# Minibinder variants against a Porphyromonas macacae DUF5063 protein

The target was the DUF5063 domain-containing protein from Porphyromonas macacae.

Target sequence: MKRKENSSAGFMGKEIIEFATVGVNFAAMMEQASDFTPSEFVSRLTRILGLLYVKTALLPAYEYDPENYVEDYVDEDTYNLLMGKVSSLLGNYNTFLTATHNDMQYSDAPIAANIAEYLADVYQNVVNLLGIIREENEMALLSAIGRCRHYFAEYWGEHLLAALTALHRIEYSSEAMEHLDNEQNDIIPESLI

Starting binder: MTRRQRAFRRLVKALAAAELGSESVSDDDSDDELEELAKLYTDQLFGGDGEEPFNTFKKFFLS

A model of the two together, with the target as the first chain:
């Protein structure tokens, strides 16, 4: 880099390492979703998503330059596989109505959204950055952080918060948590609809 | 030591330094001592409950 912004410590600064640590644990939960009971998944994921939001927001504010190629690590097959795993785990609780969707801000009707889809969006953006962090290419990392933060502001930050809100409502409903674990996820408590 | 192993060792040193409240750690510290410090910092970051987040991170990074 021609400009001297920070020392080598800035390249692997605390903010990047903490993001990587939280991001890897989030990614592991998505990849191992079938290894959790539904209630355990909901309870652990709400905590990790809160941390992930903060750590993403604390990443260095590098500019996004779309002319700088940045490798992708999550392909369509992986995205769809993980979305399917989470959708299967959550069953009927996977769908929620949202007023926070950008189109809904100017609409008369709520829009149905899927927790698994929003979490897969988060996964894709997080893992695409984690792959670059693991390779320790400084120029690629600056570009990858810039891209990650740009799309965090544009869409997946809101998807993270919407999914977190939906998961929060499930976690703090005793009825929903019991229904999830009783294998009949198609019964949704009246308080959640 | 592979490139990924060297990169991981640098990350472990950074996490260990964070636990100690210093800018760096000595190269004389054993890898086991550094990893224990990194585990302590990482577990505090996650609130100290549940799964071992550092071991999950290590598995991902070295796989």
């Amino acid at each position: 880099m021609k400009r001297k912004e920070n020392s080598s410590a800035g390249f692997m600064g605390k903010e990047i390492i903490e993001f990587a640590t939280v991001g890897v644990n989030f990614a592991a939960m998505m990849e191992q979703a079938s290894d959790f009971t539904p209630s355990e998944f909901v309870s652990r994921l709400t905590r990790i998503l809160g941390l992930l939001y903060v750590k993403t927001a604390l990443l260095p504010a590098y500019e996004y330059d779309p002319e700088n190629y940045v490798e992708d690590y999550v392909d369509e097959d992986t995205y769809n596989l993980l979305m399917g795993k989470v959708s299967s785990l959550l069953g009927n609780y996977n769908t929620f109505l949202t007023a926070t969707h950008n189109d809904m801000q100017y609409s008369d009707a709520p829009i149905a959204a899927n927790i698994a889809e929003y979490l897969a969006d988060v996964y894709q953006n997080v893992v695409n950055l984690l792959g670059i962090i693991r390779e320790e290419n400084e120029m690629a990392l600056l570009s990858a952080i810039g891209r990650c933060r740009h799309y965090f502001a544009e869409y997946w930050g809101e998807h993270l918060l919407a999914a977190l809100t939906a998961l929060h409502r499930i976690e703090y409903s005793s009825e929903a948590m019991e229904h999830l674990d009783n294998e009949q996820n198609d019964i949704i408590p009246e308080s959640l609809i | 030591m592979t490139r990924r192993q060297r990169a991981f060792r640098r990350l472990v040193k950074a996490l260990a330094a964070a636990e100690l409240g210093s800018e760096s750690v000595s190269d004389d510290d054993s890898d086991d001592e550094l990893e224990e410090l990194a585990k302590l910092y990482t577990d505090q970051l996650f609130g100290g409950d549940g799964e071992e987040p550092f071991n999950t991170f290590k598995k991902f990074f070295l796989s």

Every structure and effect on binding described here was computed, not measured in an experiment.

## Contacts across the three binder helices

The first mutant changed R to K at position 4, in binder helix 1, and predicted binding improved. R4 had formed a salt bridge with target E135 but also lain against the positively charged target R134. The lysine made no lasting contact, so relief of repulsion may have outweighed the lost bridge. This mutant became the baseline.

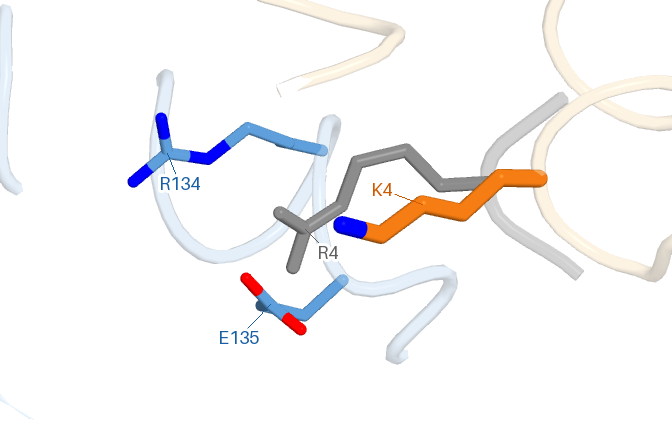
R to K at position 4, with the old side chain in gray, the new in orange, and target R134 and E135 in blue. These views use one predicted model apiece and draw its polar contacts as dashes; a bond that most other predictions lack is treated as absent in the text.

Changing P to H at position 53 and T to P at position 56 caused a large predicted loss, and neither edit was kept. In helix 3, binder P53 had made a backbone hydrogen bond to target N25, while T56 rested on target V24 and N25. The mutant could not be placed reliably. A proline inside the helix may have distorted it, though the edits were not separated.

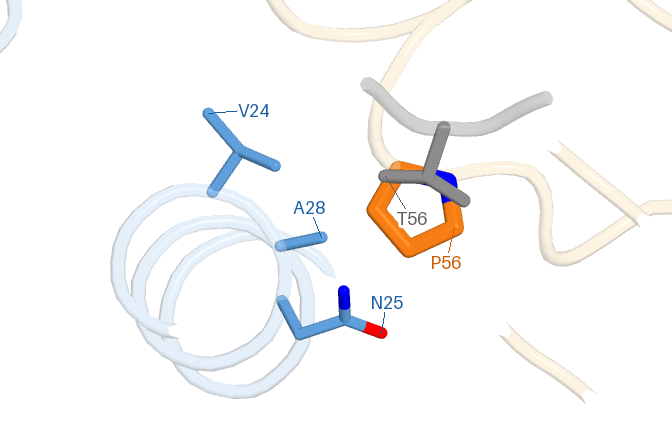
T to P at position 56, near target V24, N25 and A28.

With L to D at position 45 and T to E at position 56, the modelled interface deteriorated sharply, so the baseline stayed. Binder L45, in helix 2, had covered target E18, T21 and V22. No dependable binding geometry emerged, plausibly because both edits put charges at packing positions, one beside the acidic target E18.

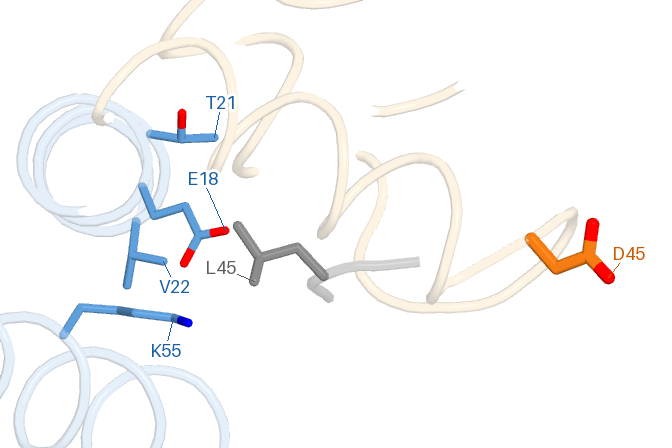
L to D at position 45, overlaid on the baseline pose with target E18, T21, V22 and K55.

The mutant with R to F at position 10 and F to S at position 61 underperformed badly in silico and was dropped. Binder R10 had paired with target E136, and binder F61 had leaned on target I133 and R134. The new pose was uncertain, and losing either the charge or the ring could have been responsible.

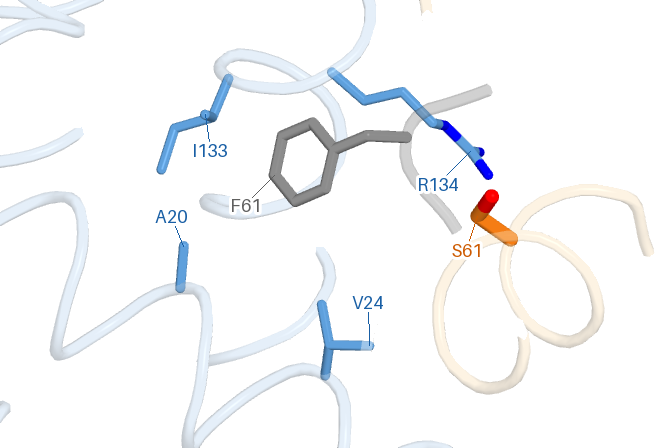
F to S at position 61, overlaid on the baseline pose with target A20, V24, I133 and R134.

## Binder position 53 and target N25

P to Q at position 53 left predicted binding essentially unchanged and was not kept. The glutamine preserved the backbone hydrogen bond to target N25 and added packing there. Binder E52 gained a salt bridge with target R44, but binder D49 and F46 lost touch with target R47 and I48, respectively.

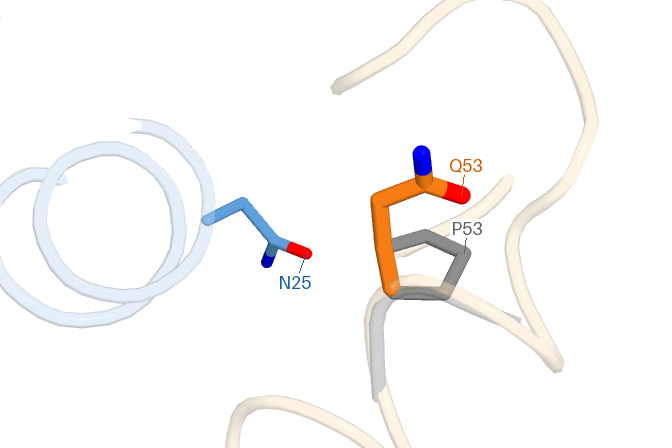
P to Q at position 53, beside target N25.

P to R at position 53 gave a large predicted gain and set a new baseline. Arginine showed the same contact changes as glutamine but also reached target I48. Its long aliphatic stem lying against that hydrophobic residue may explain the difference, apparently outweighing the nearby positive charge of target R44.

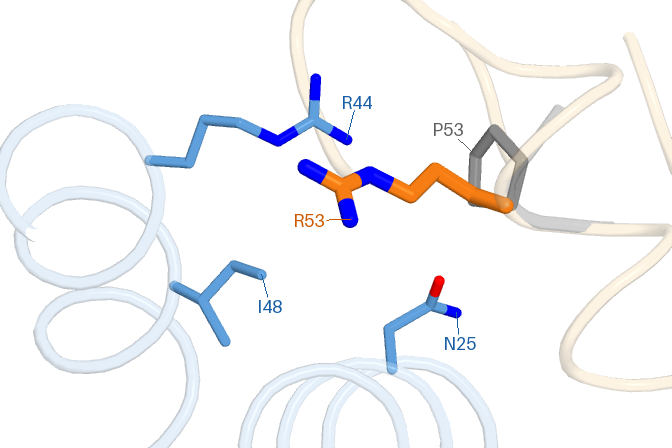
P to R at position 53, with target N25, R44 and I48.

## The target-facing sides of helices 1 and 3

Reverting K to R at position 4 made no appreciable predicted difference, and K4 stayed. The salt bridge to target E135 returned, along with the close approach to target R134. Lysine's earlier advantage did not recur in this background, and the contacts did not show why.

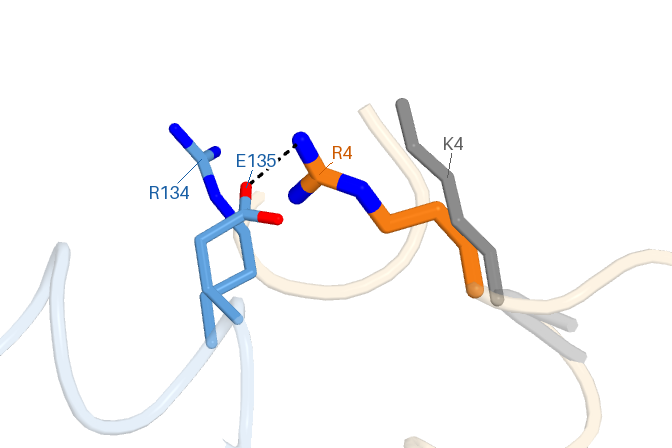
K to R at position 4, beside target R134 and E135.

After F to Y at position 60, predicted binding was about the same, so F60 remained. Either ring lay against target V24, L130 and R134, with a backbone hydrogen bond to R134. The added hydroxyl appeared to find no partner.

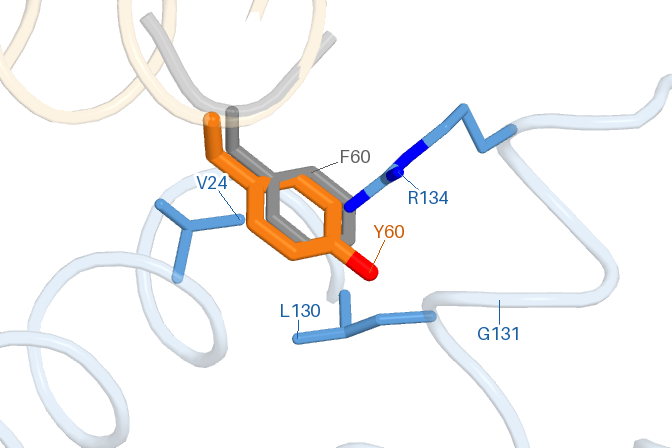
F to Y at position 60, among target V24, L130, G131 and R134.

Combining A to V at position 14 with R to N at position 53 was neutral in silico, and the baseline held. Valine kept the contact with target I17 and added target K14. Asparagine held target N25 but fell short of I48, and binder E52 lost its bridge to target R44. A gain at one site may have cancelled a loss at the other.

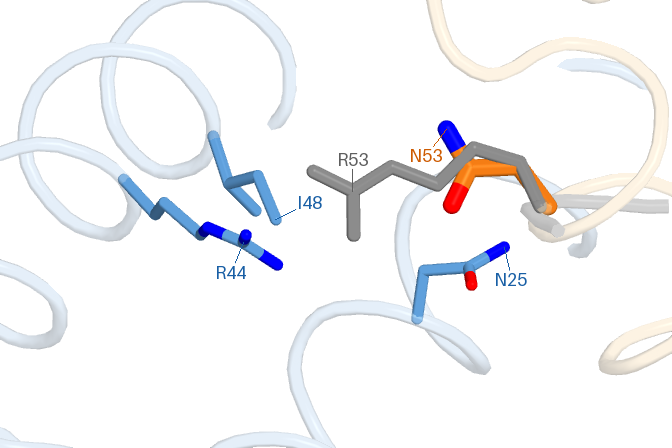
R to N at position 53, with target N25, R44 and I48.

A to H at position 7, together with F to M at position 61, outperformed the baseline in silico, and both were carried forward. Alanine had touched only target E136, whereas histidine also reached target M12 and hydrogen-bonded to the backbone of I133. Methionine stayed on target R134 but gave up I133, and binder R3 gained a salt bridge with target E136. The histidine's contacts offered a plausible explanation, but neither edit was tested alone.

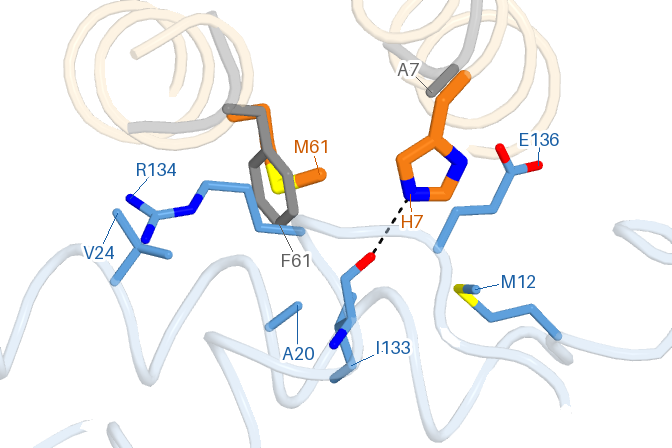
A to H at position 7 and F to M at position 61, with target M12, A20, V24, I133, R134 and E136.

F to Q at position 57 reduced predicted binding and was discarded. The ring had spanned target A20, T21 and V24, while glutamine contacted only T21. Its new hydrogen bond there probably could not make up for the nonpolar surface left uncovered.

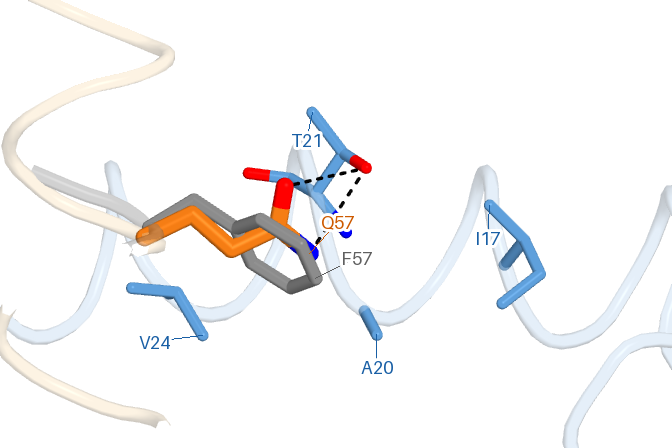
F to Q at position 57, facing target I17, A20, T21 and V24.

The pairing of R to L at position 3 and M to L at position 61 was expected to hurt, and was not adopted. Binder R3 had hydrogen-bonded to the backbone of target E135 and paired with E136, neither of which a leucine side chain can do. Binder L61 still met target R134, making position 3 the likelier, though unproven, cause.

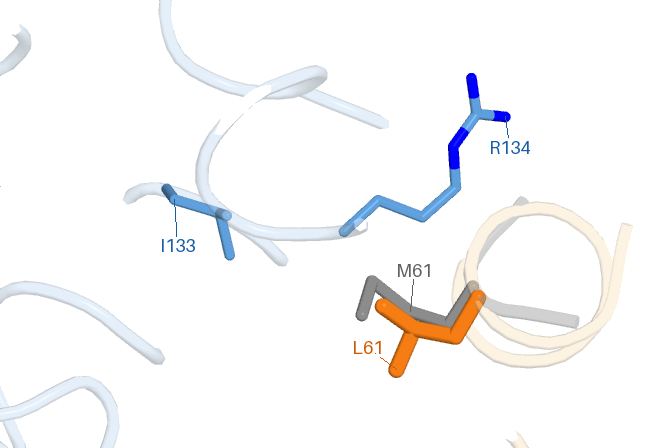
M to L at position 61, beside target I133 and R134.

L to V at position 11 plus R to D at position 53 produced a large predicted loss, leaving the baseline in place. The smaller valine still touched target I17. Aspartate kept target N25 but lost I48, and binder R3 lost its hydrogen bond to target E135. Reduced hydrophobic coverage may have contributed, although these modest changes did not fully explain so steep a drop.

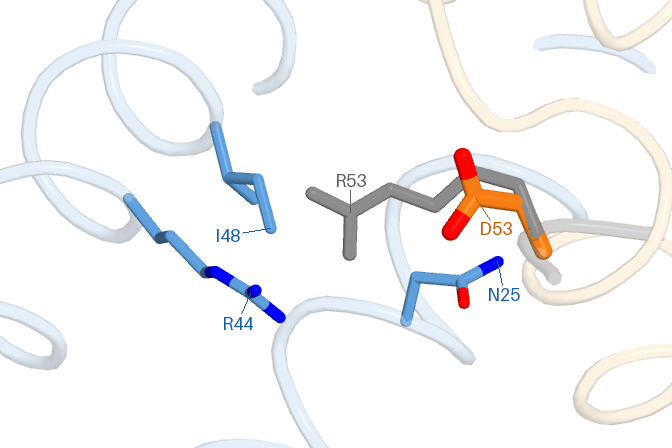
R to D at position 53, with target N25, R44 and I48.

## Binder loops and the target helix from K14 to V24

G to E at position 47 left predicted binding where it was, and the glycine was retained. Neither residue at this binder loop position engaged the target consistently, which fits the lack of effect.

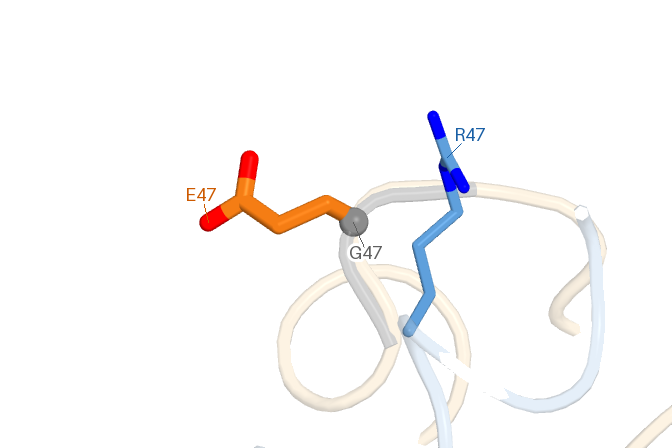
G to E at binder position 47, shown with target R47.

With Y to W at position 41, in helix 2, the modelled interface deteriorated, so Y41 stayed. Both residues lay against target E18 and hydrogen-bonded to it. The contacts did not explain the loss, though the bulkier indole may have fitted less well.

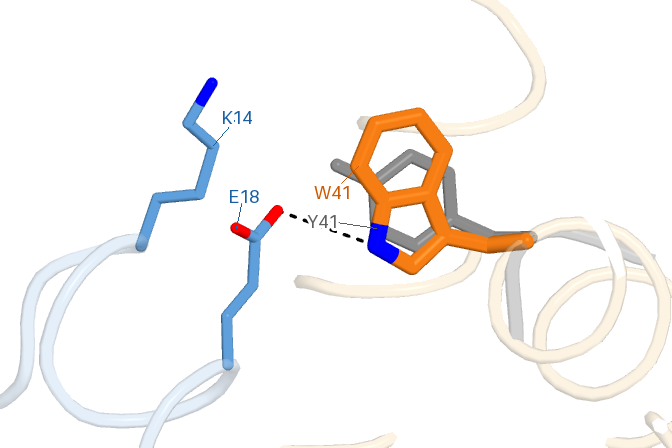
Y to W at position 41, near target K14 and E18.

Changing T to A at position 42 and F to A at position 57 greatly reduced predicted binding, and the pair was dropped. Binder T42 had only grazed target T21, and A42 made no regular contact. At position 57, broad coverage of target A20, T21 and V24 shrank to a glancing touch on V24. Given the earlier glutamine result, the missing ring was probably the main cost.

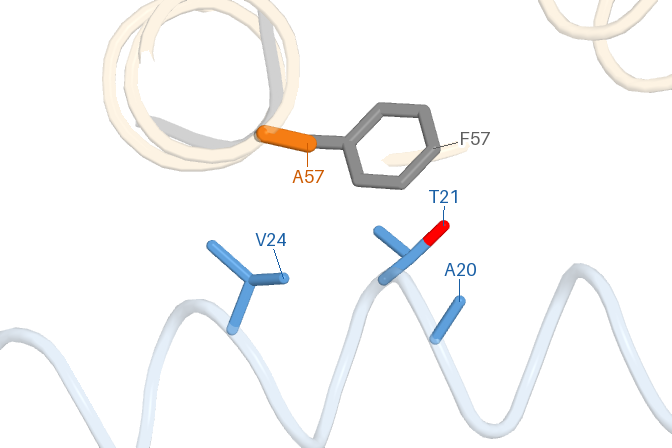
F to A at position 57, facing target A20, T21 and V24.

A to V at position 14 with D to L at position 29 improved predicted binding, and both edits were kept. In the baseline, alanine had only brushed target I17, whereas valine settled against both I17 and target K14. Binder position 29, in a loop, had no persistent target contact before or after. The contacts pointed to the valine, but an indirect effect of the loop edit could not be excluded.

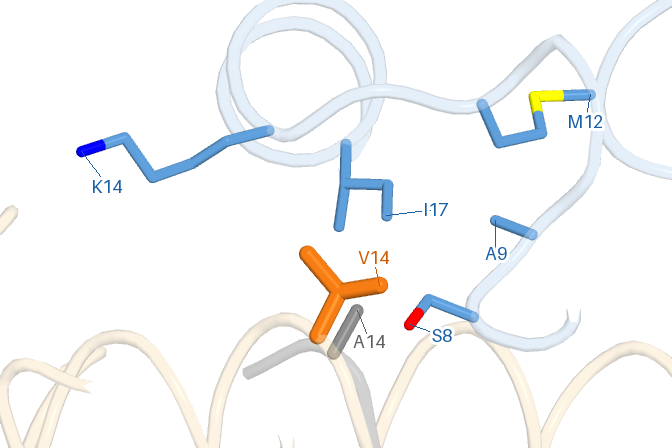
A to V at position 14, with target S8, A9, M12, K14 and I17.

## The whole interface

That last mutant was the best overall, with a confidently modelled interface and predicted binding far above the starting design's. It carried K4, H7, V14, L29, R53 and M61.

Final binder: MTRKQRHFRRLVKVLAAAELGSESVSDDLSDDELEELAKLYTDQLFGGDGEERFNTFKKFMLS

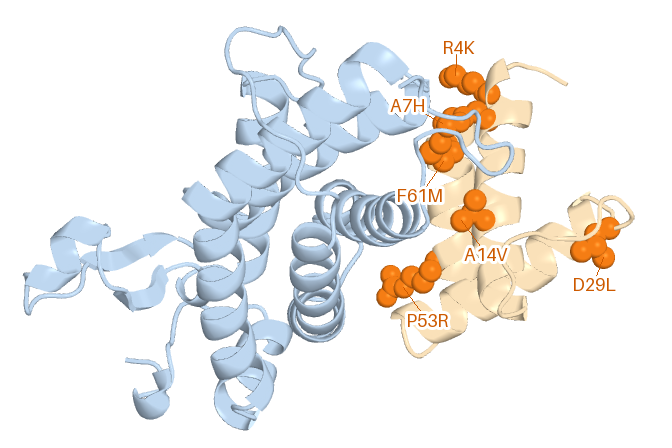
The final complex, with the target in pale blue, the binder in pale orange, and side chains that differ from the start as orange spheres.

The predictions favored hydrophobic coverage of the target helix running from K14 to N25. Binder L11, V14 and L15 gathered around target I17, binder L45 and F46 covered target V22 and its neighbors, and the ring of binder F57 spanned target A20, T21 and V24. Tyrosine at binder position 41 suited target E18 better than tryptophan. At position 53, the preference was for arginine, long enough to reach target I48 while keeping the backbone hydrogen bond to N25.

Around target I133 to E136, the favored designs mixed polar contacts with packing. Binder R3 and R10 paired with target E136, and binder H7 bonded to the target backbone. Target R134 was met by binder M61 and by an aromatic residue at position 60, where F and Y performed alike.

The models argued against a small or polar residue at binder position 57. On the weaker evidence of paired edits, they also disfavored acidic residues at positions 45, 53 and 56, proline at 56, serine at 61, and replacing the arginines that faced target E136.